# Shaping an antibody interface against DNA polymerase III subunit delta

## The starting design and how it sits

The starting design is an antibody Fv that rests its heavy chain on helices and an adjoining loop of the target, DNA polymerase III subunit delta from Rhodobacterales (possibly just one domain of it). All structures and binding effects here are computed, and only experiments could confirm them.

Target sequence: MKDILNQLQDLRRPRLLIRAARHGVDNYRRERDLPRHIKSGALPRSGASLFKLMEIEAMENARRLGGEAEYNLVAHVDVLIAILGEARILRASRHEAGQIT

Starting design: VH: QVHLVQSGSELKKPGASVKVSCKASGYSLINLPIKWVRQAPGQGLEWMGWIRAKAPSLAYAQGFTGRFVFSLDTSVDTAFLEISSLKTEDTGIYYCATRVVILGEYYPGTQIEIDVWGRGTLVTVSS VL: QSVLTQPPSASGTPGQSVNISCSGSSSNIGATAVYWYQQLPGTAPKLLIYRNDKRPSGVPDRFSGSKSDTSASLAISGLRSEDEADYYCATDDKILKVGLFGGGTKLTVL

The two are predicted to dock like this:
Amino acid sequence: MKDILNQLQDLRRPRLLIRAARHGVDNYRRERDLPRHIKSGALPRSGASLFKLMEIEAMENARRLGGEAEYNLVAHVDVLIAILGEARILRASRHEAGQIT
Amino acid sequence: QVHLVQSGSELKKPGASVKVSCKASGYSLINLPIKWVRQAPGQGLEWMGWIRAKAPSLAYAQGFTGRFVFSLDTSVDTAFLEISSLKTEDTGIYYCATRVVILGEYYPGTQIEIDVWGRGTLVTVSS
Amino acid sequence: QSVLTQPPSASGTPGQSVNISCSGSSSNIGATAVYWYQQLPGTAPKLLIYRNDKRPSGVPDRFSGSKSDTSASLAISGLRSEDEADYYCATDDKILKVGLFGGGTKLTVL
């Protein structure tokens, strides 16, 4: 399996979606926003949350590509924001681990 | 794994209202459309429409644009169907349903693709 | 009368084959993918065939779907008594902008 951050780098989406998500990530709050997508008792670590969020995002992106009436732009941007936020946290944790060793 | 758990049978008189529920597990309703299907006694399946948590958020099939109301409470991941001014011809089983096909290629325009069904809620409208 | 027309009944004996037809139009079967749902007595429907001819995991290969022009067909080979159920074709309609179910076919295995 590819590393989750490498999979994220390969993601291609329209510039409008990515711009909206990047703008929203500054207000991302893990404790508030992640439970909207992932229903679990304890919040998962960012690596685990990224796998689930990317699965959810892929479902919405397929709806977009299919031209489905059920496609929801706001929900799509919201999950992309969570993906970017969790990726930022994961990168920071890997950088700190590398500095210690 | 997605599960849809529907509320129990209802017995109502004409003119009353009913609100049936459909609780989702496995995914948040923010991320899943909920579809509604009716089956009158001894009859076939009838498409009613769908609802999403965000705008644009719903569509009703022709014939269901009046007394039938879809709603959601995403805080408890529960979808609702409310039927007002009940008529005897509203008697039937009401299914909630969704599609959770994450693997494989997705086909355009497939509202009818359903791979998870609730067990249905029987609503009986009788004098 | 349903927009998607199915025979109201079909029958066969164990081990034989049966086809269930579904007739529509250019705005539905002719334009969008066809699905088949099996409904065993007293149960919710179950997805049997998706995207014209594909089987979900757990559906035996004796069930097969096909589509040509504005018609679709469900073929069941090697009939078994547990195949006795109602079968519905389904597709979207591009003009009506809704999902459609066929009227259903009651299969009796004698």

Numbering runs sequentially along each chain and follows no antibody scheme. Binder residues are marked heavy or light.

In CDR-H1, heavy Y27 lies along the target helix bearing E55, I56 and M59, while heavy S28 and N31 reach target R36 and H37. Heavy P33 and W50 flank target E70 in the loop. Salt bridges join heavy K35, R52, K54 and R99 to target E70, E60, D78 and E68, respectively, and heavy framework residue D77 to target K39.

Each variant is made from the best design so far, called the template, and compared with it.

## The heavy chain around the target's acidic residues

Heavy Q111P changes a CDR-H3 glutamine that only grazes target E70. The modelled interaction gets weaker, and the template stays. No reliable pose emerges, and so faint a contact explains little, though proline may restrict the loop's backbone.

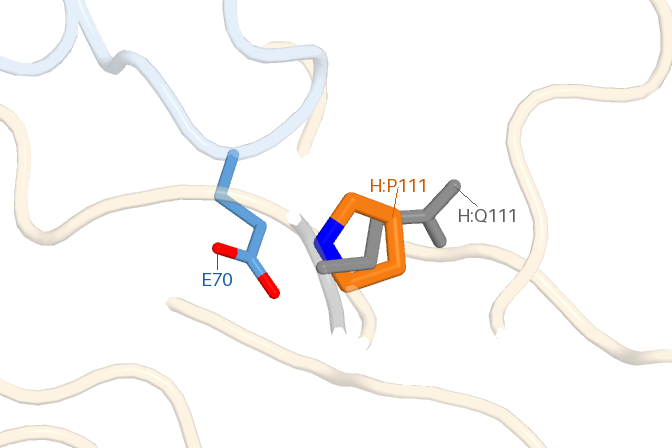
Heavy Q111P near target E70, with the old side chain gray, the new one orange and target residues blue. Here and below, any dashes link polar atoms that lie close in one sampled model; only those that persist from model to model count as bonds in the text.

Heavy R52K replaces a CDR-H2 arginine that pairs with target E60, hydrogen-bonds to the backbone of target E70 and sits near the like-charged target R63. This variant is predicted to bind more weakly and is dropped. Its placement is uncertain, but charge alone seems insufficient: lysine lacks the broad guanidinium group that lets arginine engage several partners at once.

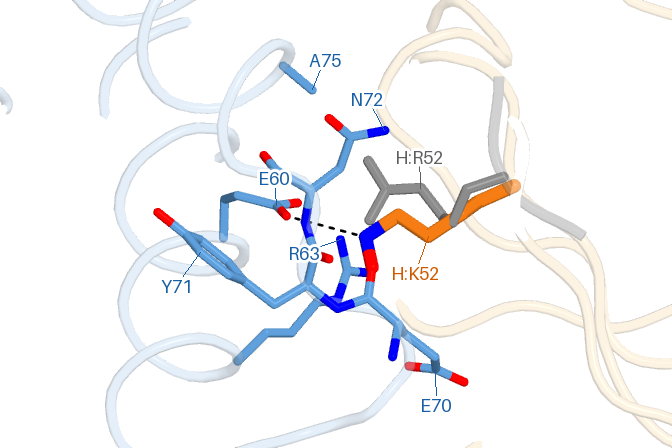
Heavy R52K among target E60, R63 and E70.

Heavy R99, in CDR-H3, also lies near target R63 and forms a salt bridge with target E68. Heavy R99Y is predicted to destabilize the complex and is not kept. The tyrosine's contacts are unresolved, but losing the salt bridge probably costs more than any relief from repulsion returns.

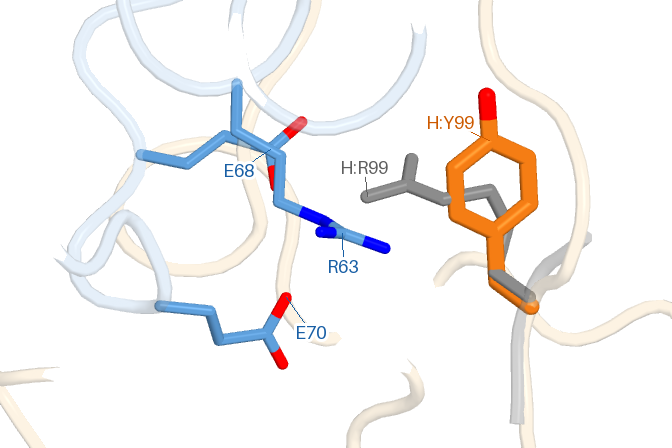
Heavy R99Y beside target R63, E68 and E70.

Heavy K54V + Y107G + T110E spans CDR-H2 and CDR-H3. Heavy K54 pairs with target D78, lies against V74 and A75, and makes a backbone hydrogen bond to N72. Heavy Y107 has no persistent contact, and heavy T110 brushes target E68. Predicted binding weakens, so the template holds. No dependable pose shows why; a lost salt bridge, a new acid near target E68 or a floppier loop could each contribute.

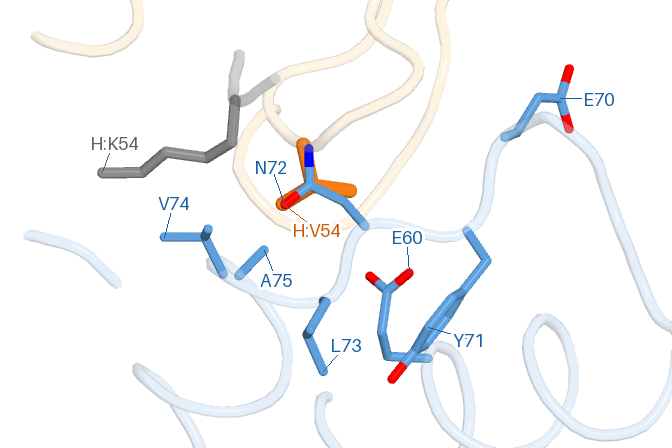
Heavy K54V with target N72, V74 and A75.

Heavy N31I + R52S + K54P removes the partners of target E60 and D78, along with an asparagine that touches target I56 and hydrogen-bonds to H37 and, through its backbone, R63. The modelled interaction gets weaker, and the set is discarded. The geometry is unclear. Loss of polar pairing is a plausible cause, but no single mutation can be blamed.

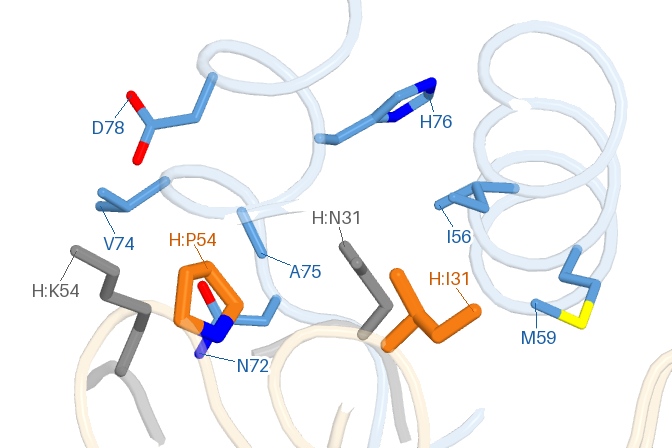
Heavy N31I and K54P with target I56, M59, N72 and D78.

In heavy G26D + R52I + P108F, the original glycine's backbone bonds to target K52, the arginine pairs with target E60, and the proline rests on target G66. The combination is predicted to destabilize the complex and is left behind. It cannot be placed reliably, though isoleucine, like lysine and serine, lacks the guanidinium that heavy position 52 appears to prefer.

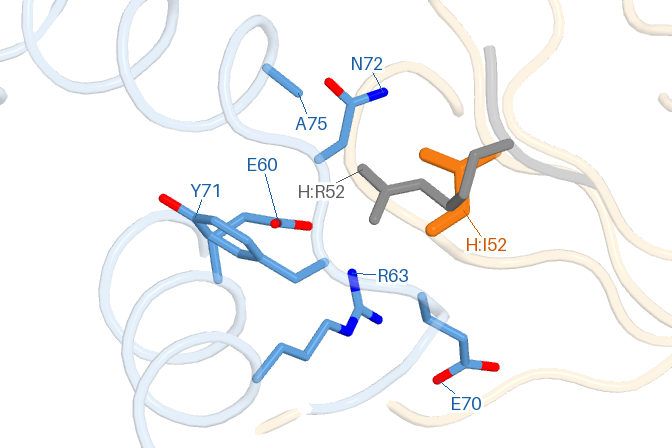
Heavy R52I among target E60, R63 and E70.

## CDR-H1 and the edge of CDR-H2

Heavy Y27G + S28L + I102L alters residues facing the helices. The tyrosine covers target K52, E55, I56 and M59 and hydrogen-bonds to E55. The serine bonds to the backbone of target R36 and touches H37, and the CDR-H3 isoleucine meets target M59. Predicted binding is about unchanged, and the template stays. The antibody adopts a different pose in which none of the new residues keeps a steady contact. That rearrangement may offset the losses, so the old contacts are not necessarily worthless.

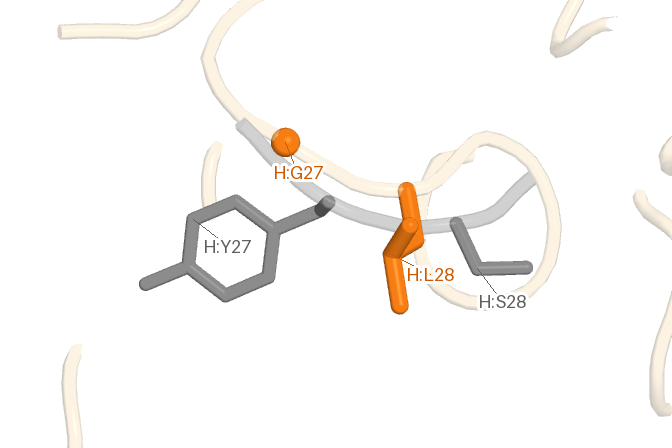
Heavy Y27G and S28L, with no target residue close enough to draw.

Heavy S28W changes only that serine beside target R36 and H37. The variant is predicted to bind more weakly and is set aside. Its pose is unsettled, but an indole may be too bulky here; leucine appeared at this position only with other mutations and a different pose.

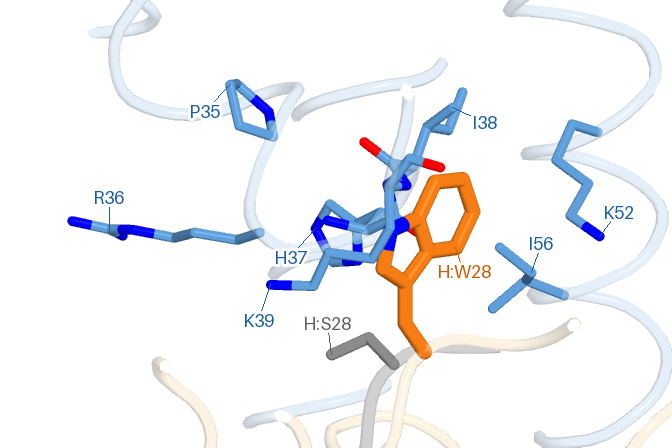
Heavy S28W near target R36, H37 and K39.

Heavy L32W enlarges a CDR-H1 leucine that lightly touches target M59 and R63. The modelled interaction gets weaker, so leucine remains. Without a trustworthy structure, crowding is only a guess, but a light contact need not mean there is room to fill.

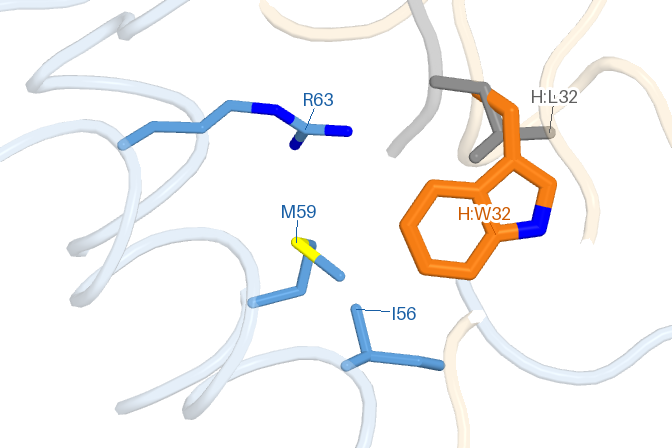
Heavy L32W beside target I56, M59 and R63.

In CDR-H2, heavy A55V adds branching to an alanine that skims target N72 and V74. The mutation is predicted to destabilize the complex and is dropped. Valine's contacts are unknown; it may fit this turn less easily than alanine.

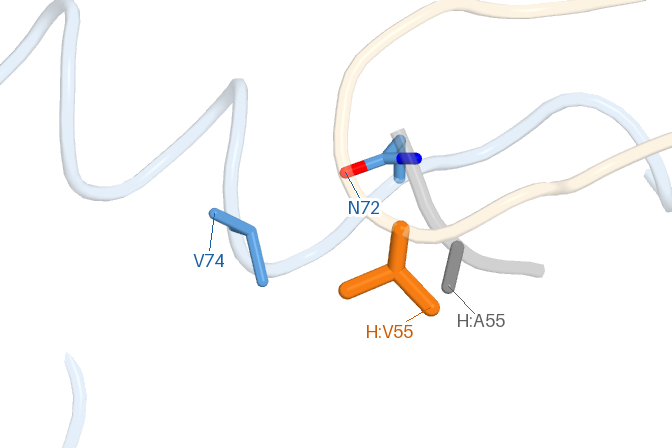
Heavy A55V next to target N72 and V74.

## The light chain's CDR-L3

Light D92S replaces an aspartate that has no lasting contact with the target. The modelled interaction gets stronger, and this variant becomes the template. Serine makes no steady contact either, so direct contacts do not explain the gain. Removing a negative charge may ease the approach to target E68 and E70, or change how the antibody's loops settle.

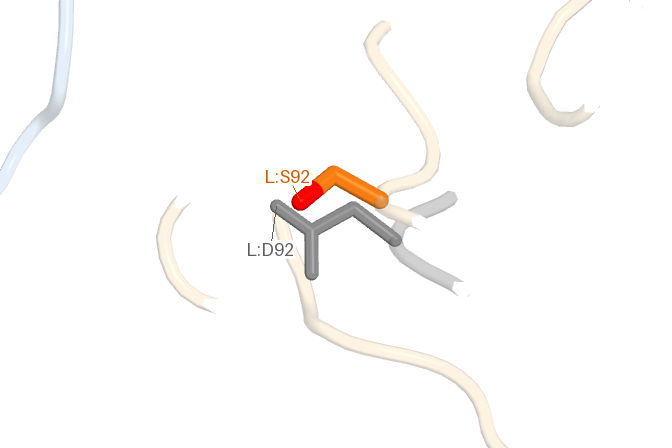
Light D92S, with no target residue within drawing distance.

Light V98I, made with light D92S in place, lengthens another side chain with no regular target partner. Predicted binding stays about level, and valine is retained. Isoleucine finds no partner either. Elsewhere, heavy Y27 picks up packing against target E55, with no clear net benefit.

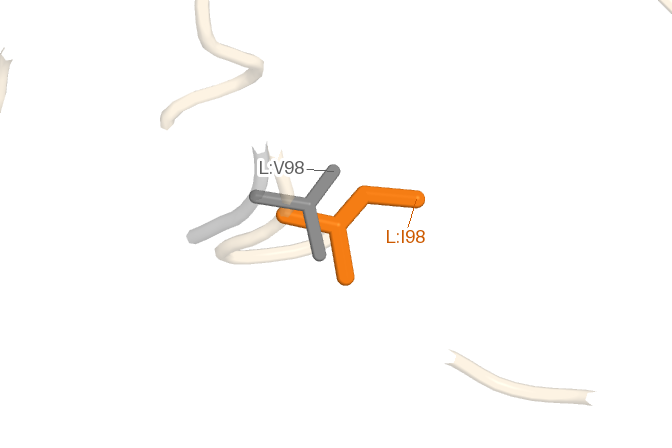
Light V98I, with no target residue near enough to show.

## CDR-H3 and its neighbouring heavy loops

Heavy K35L + A55V + G109T involves every heavy CDR. In the current template, the lysine forms a salt bridge with target E70, the alanine sits against target V74, and the glycine grazes target A62, G66 and E68. The variant is predicted to bind far more weakly and is rejected. No firm pose is available. Heavy A55V was already unfavourable alone, and removing the partner of target E70 or the glycine's flexibility may add to the cost.

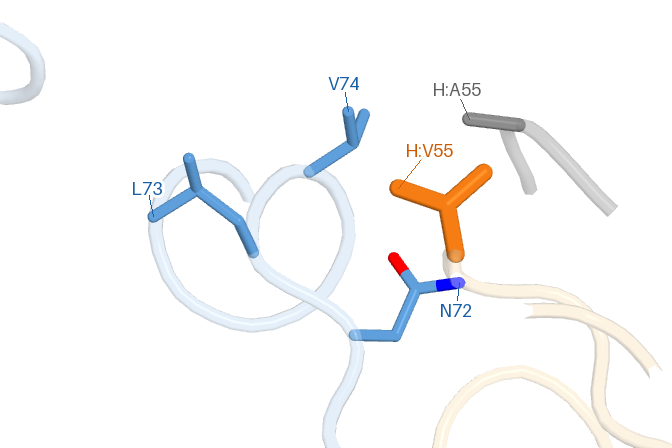
Heavy A55V with target N72, L73 and V74.

Heavy G26D + A53I + Y106W replaces a glycine just touching target K52, an alanine whose backbone bonds to target N72, and a tyrosine that lies on target L65 and hydrogen-bonds to its backbone. The modelled interaction gets much weaker, leaving the template unchanged. The new contacts are uncertain. Added bulk or the lost hydroxyl could matter, and heavy G26D, present in an earlier weaker variant too, has not been isolated.

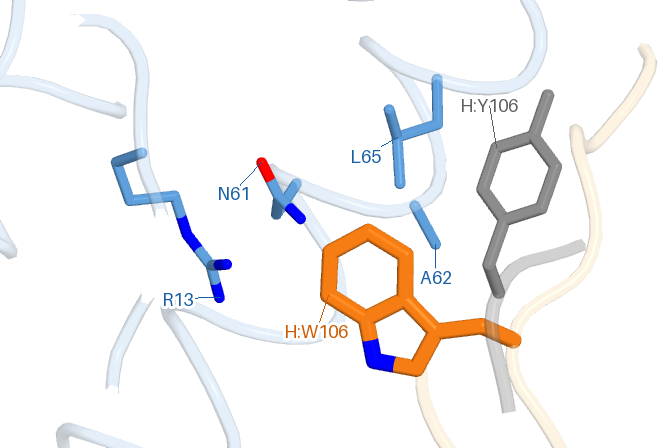
Heavy Y106W near target N61, A62 and L65.

Heavy Y27D + R52K + V100Q changes the tyrosine on target E55, I56 and M59, the arginine spanning target E60 and E70, and a valine against target M59. These mutations are predicted to destabilize the complex greatly, and none is kept. The structure is poorly defined. Heavy R52K was unfavourable by itself, and polar replacements probably suit the hydrophobic target M59 badly, with aspartate also liable to repel target E55.

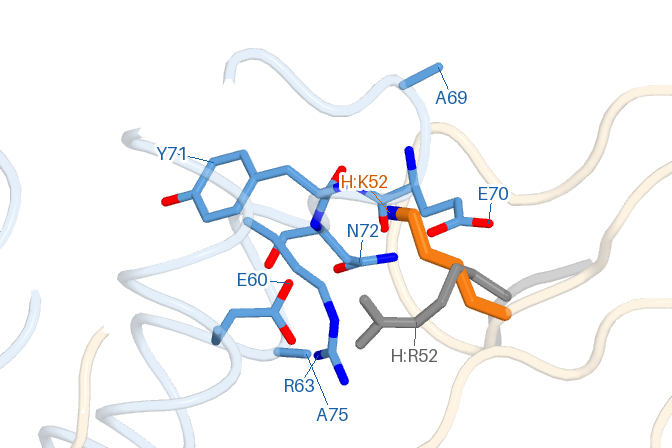
Heavy R52K with target E60, R63, A69 and E70.

Heavy Y106F removes just the hydroxyl from the tyrosine that rests on target L65 and bonds to its backbone. Weaker binding is predicted, so tyrosine stays. Although the pose is doubtful, the ring is conserved, which suggests that the hydrogen bond matters in this template. The earlier tryptophan also lacks that hydroxyl.

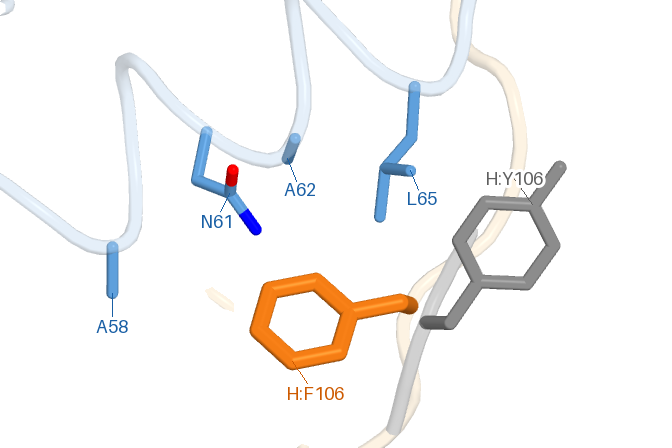
Heavy Y106F beside target A58, N61, A62 and L65.

Heavy L58P + E105R + P108G changes a CDR-H2 leucine and a CDR-H3 glutamate, neither in steady contact, and a proline that brushes target L65 and G66. The variant is predicted to bind far more tightly and becomes the template.

The new residues themselves touch little: heavy P58 and R105 have no persistent partners, and heavy G108 only grazes target K2. The pose shifts, however. Heavy L32 now packs against target M59, and heavy K35 against target E70. Heavy N31 bonds to the backbone of target H37 in place of its earlier bonds to H37 and R63, and heavy S28 loses its bond to target R36. Adding one proline and removing another may reshape the loops, while the charge reversal may suit the site's acidic residues. Their separate contributions are unknown.

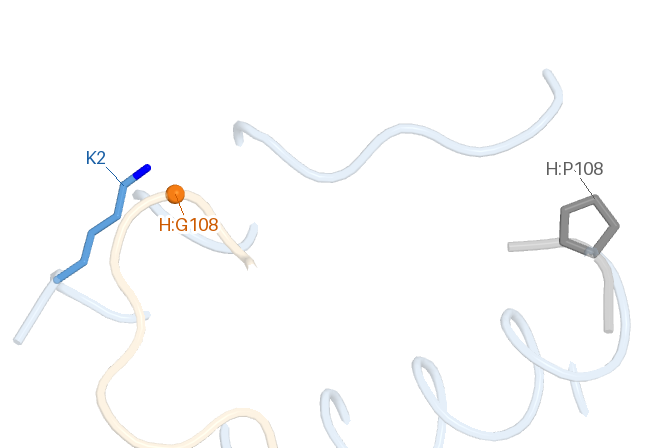
Heavy P108G near target K2.

## The interface as a whole

The best design carries light D92S and heavy L58P + E105R + P108G. It is predicted to bind far more tightly than the start, with a confidently modelled interface.

Final design: VH: QVHLVQSGSELKKPGASVKVSCKASGYSLINLPIKWVRQAPGQGLEWMGWIRAKAPSPAYAQGFTGRFVFSLDTSVDTAFLEISSLKTEDTGIYYCATRVVILGRYYGGTQIEIDVWGRGTLVTVSS VL: QSVLTQPPSASGTPGQSVNISCSGSSSNIGATAVYWYQQLPGTAPKLLIYRNDKRPSGVPDRFSGSKSDTSASLAISGLRSEDEADYYCATSDKILKVGLFGGGTKLTVL

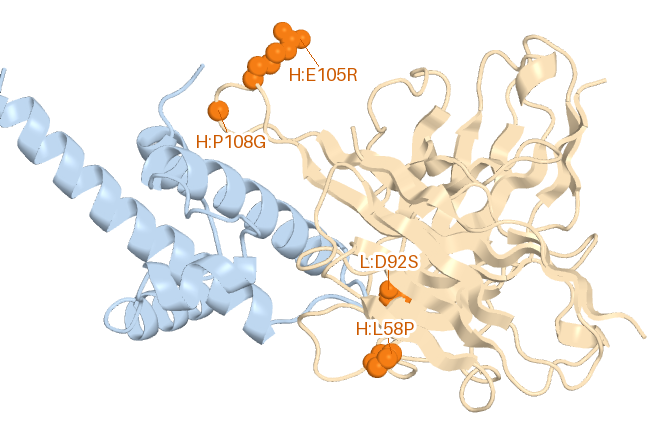
The whole final complex, with the target pale blue, the binder pale orange and side chains that differ from the start as orange spheres.

The predictions favor basic side chains facing the target's acids: heavy K35 at E70, heavy R52 at E60 and heavy R99 at E68. At heavy position 52, even lysine falls short of arginine. Heavy P33 and W50 supply nonpolar packing around target E70. Farther out, heavy K54 now hydrogen-bonds to target R36 and H37, and heavy D77 pairs with target K39.

The helical face suits hydrophobic side chains. Heavy Y27, L32, V100 and V101 gather around target M59, and heavy L103 covers target F51, M54, E55 and A58. Heavy Y107 reaches target M1.

The light chain also contributes in the final model. Light T32, A33 and R51 lie along target L65 to G67, and light Y35 hydrogen-bonds to target E68. Light S92 now touches target E68 and bonds to the backbone of A69, a setting that suits a small, neutral, polar residue over an acid.

The predictions argue against removing the basic anchors, placing tryptophan at heavy 28 or 32, valine at heavy 55 or proline at heavy 111, and, at least before the pose shift, losing the hydroxyl of heavy Y106. They favor keeping the charged and hydrophobic core while adjusting charge and backbone flexibility in the loops around it.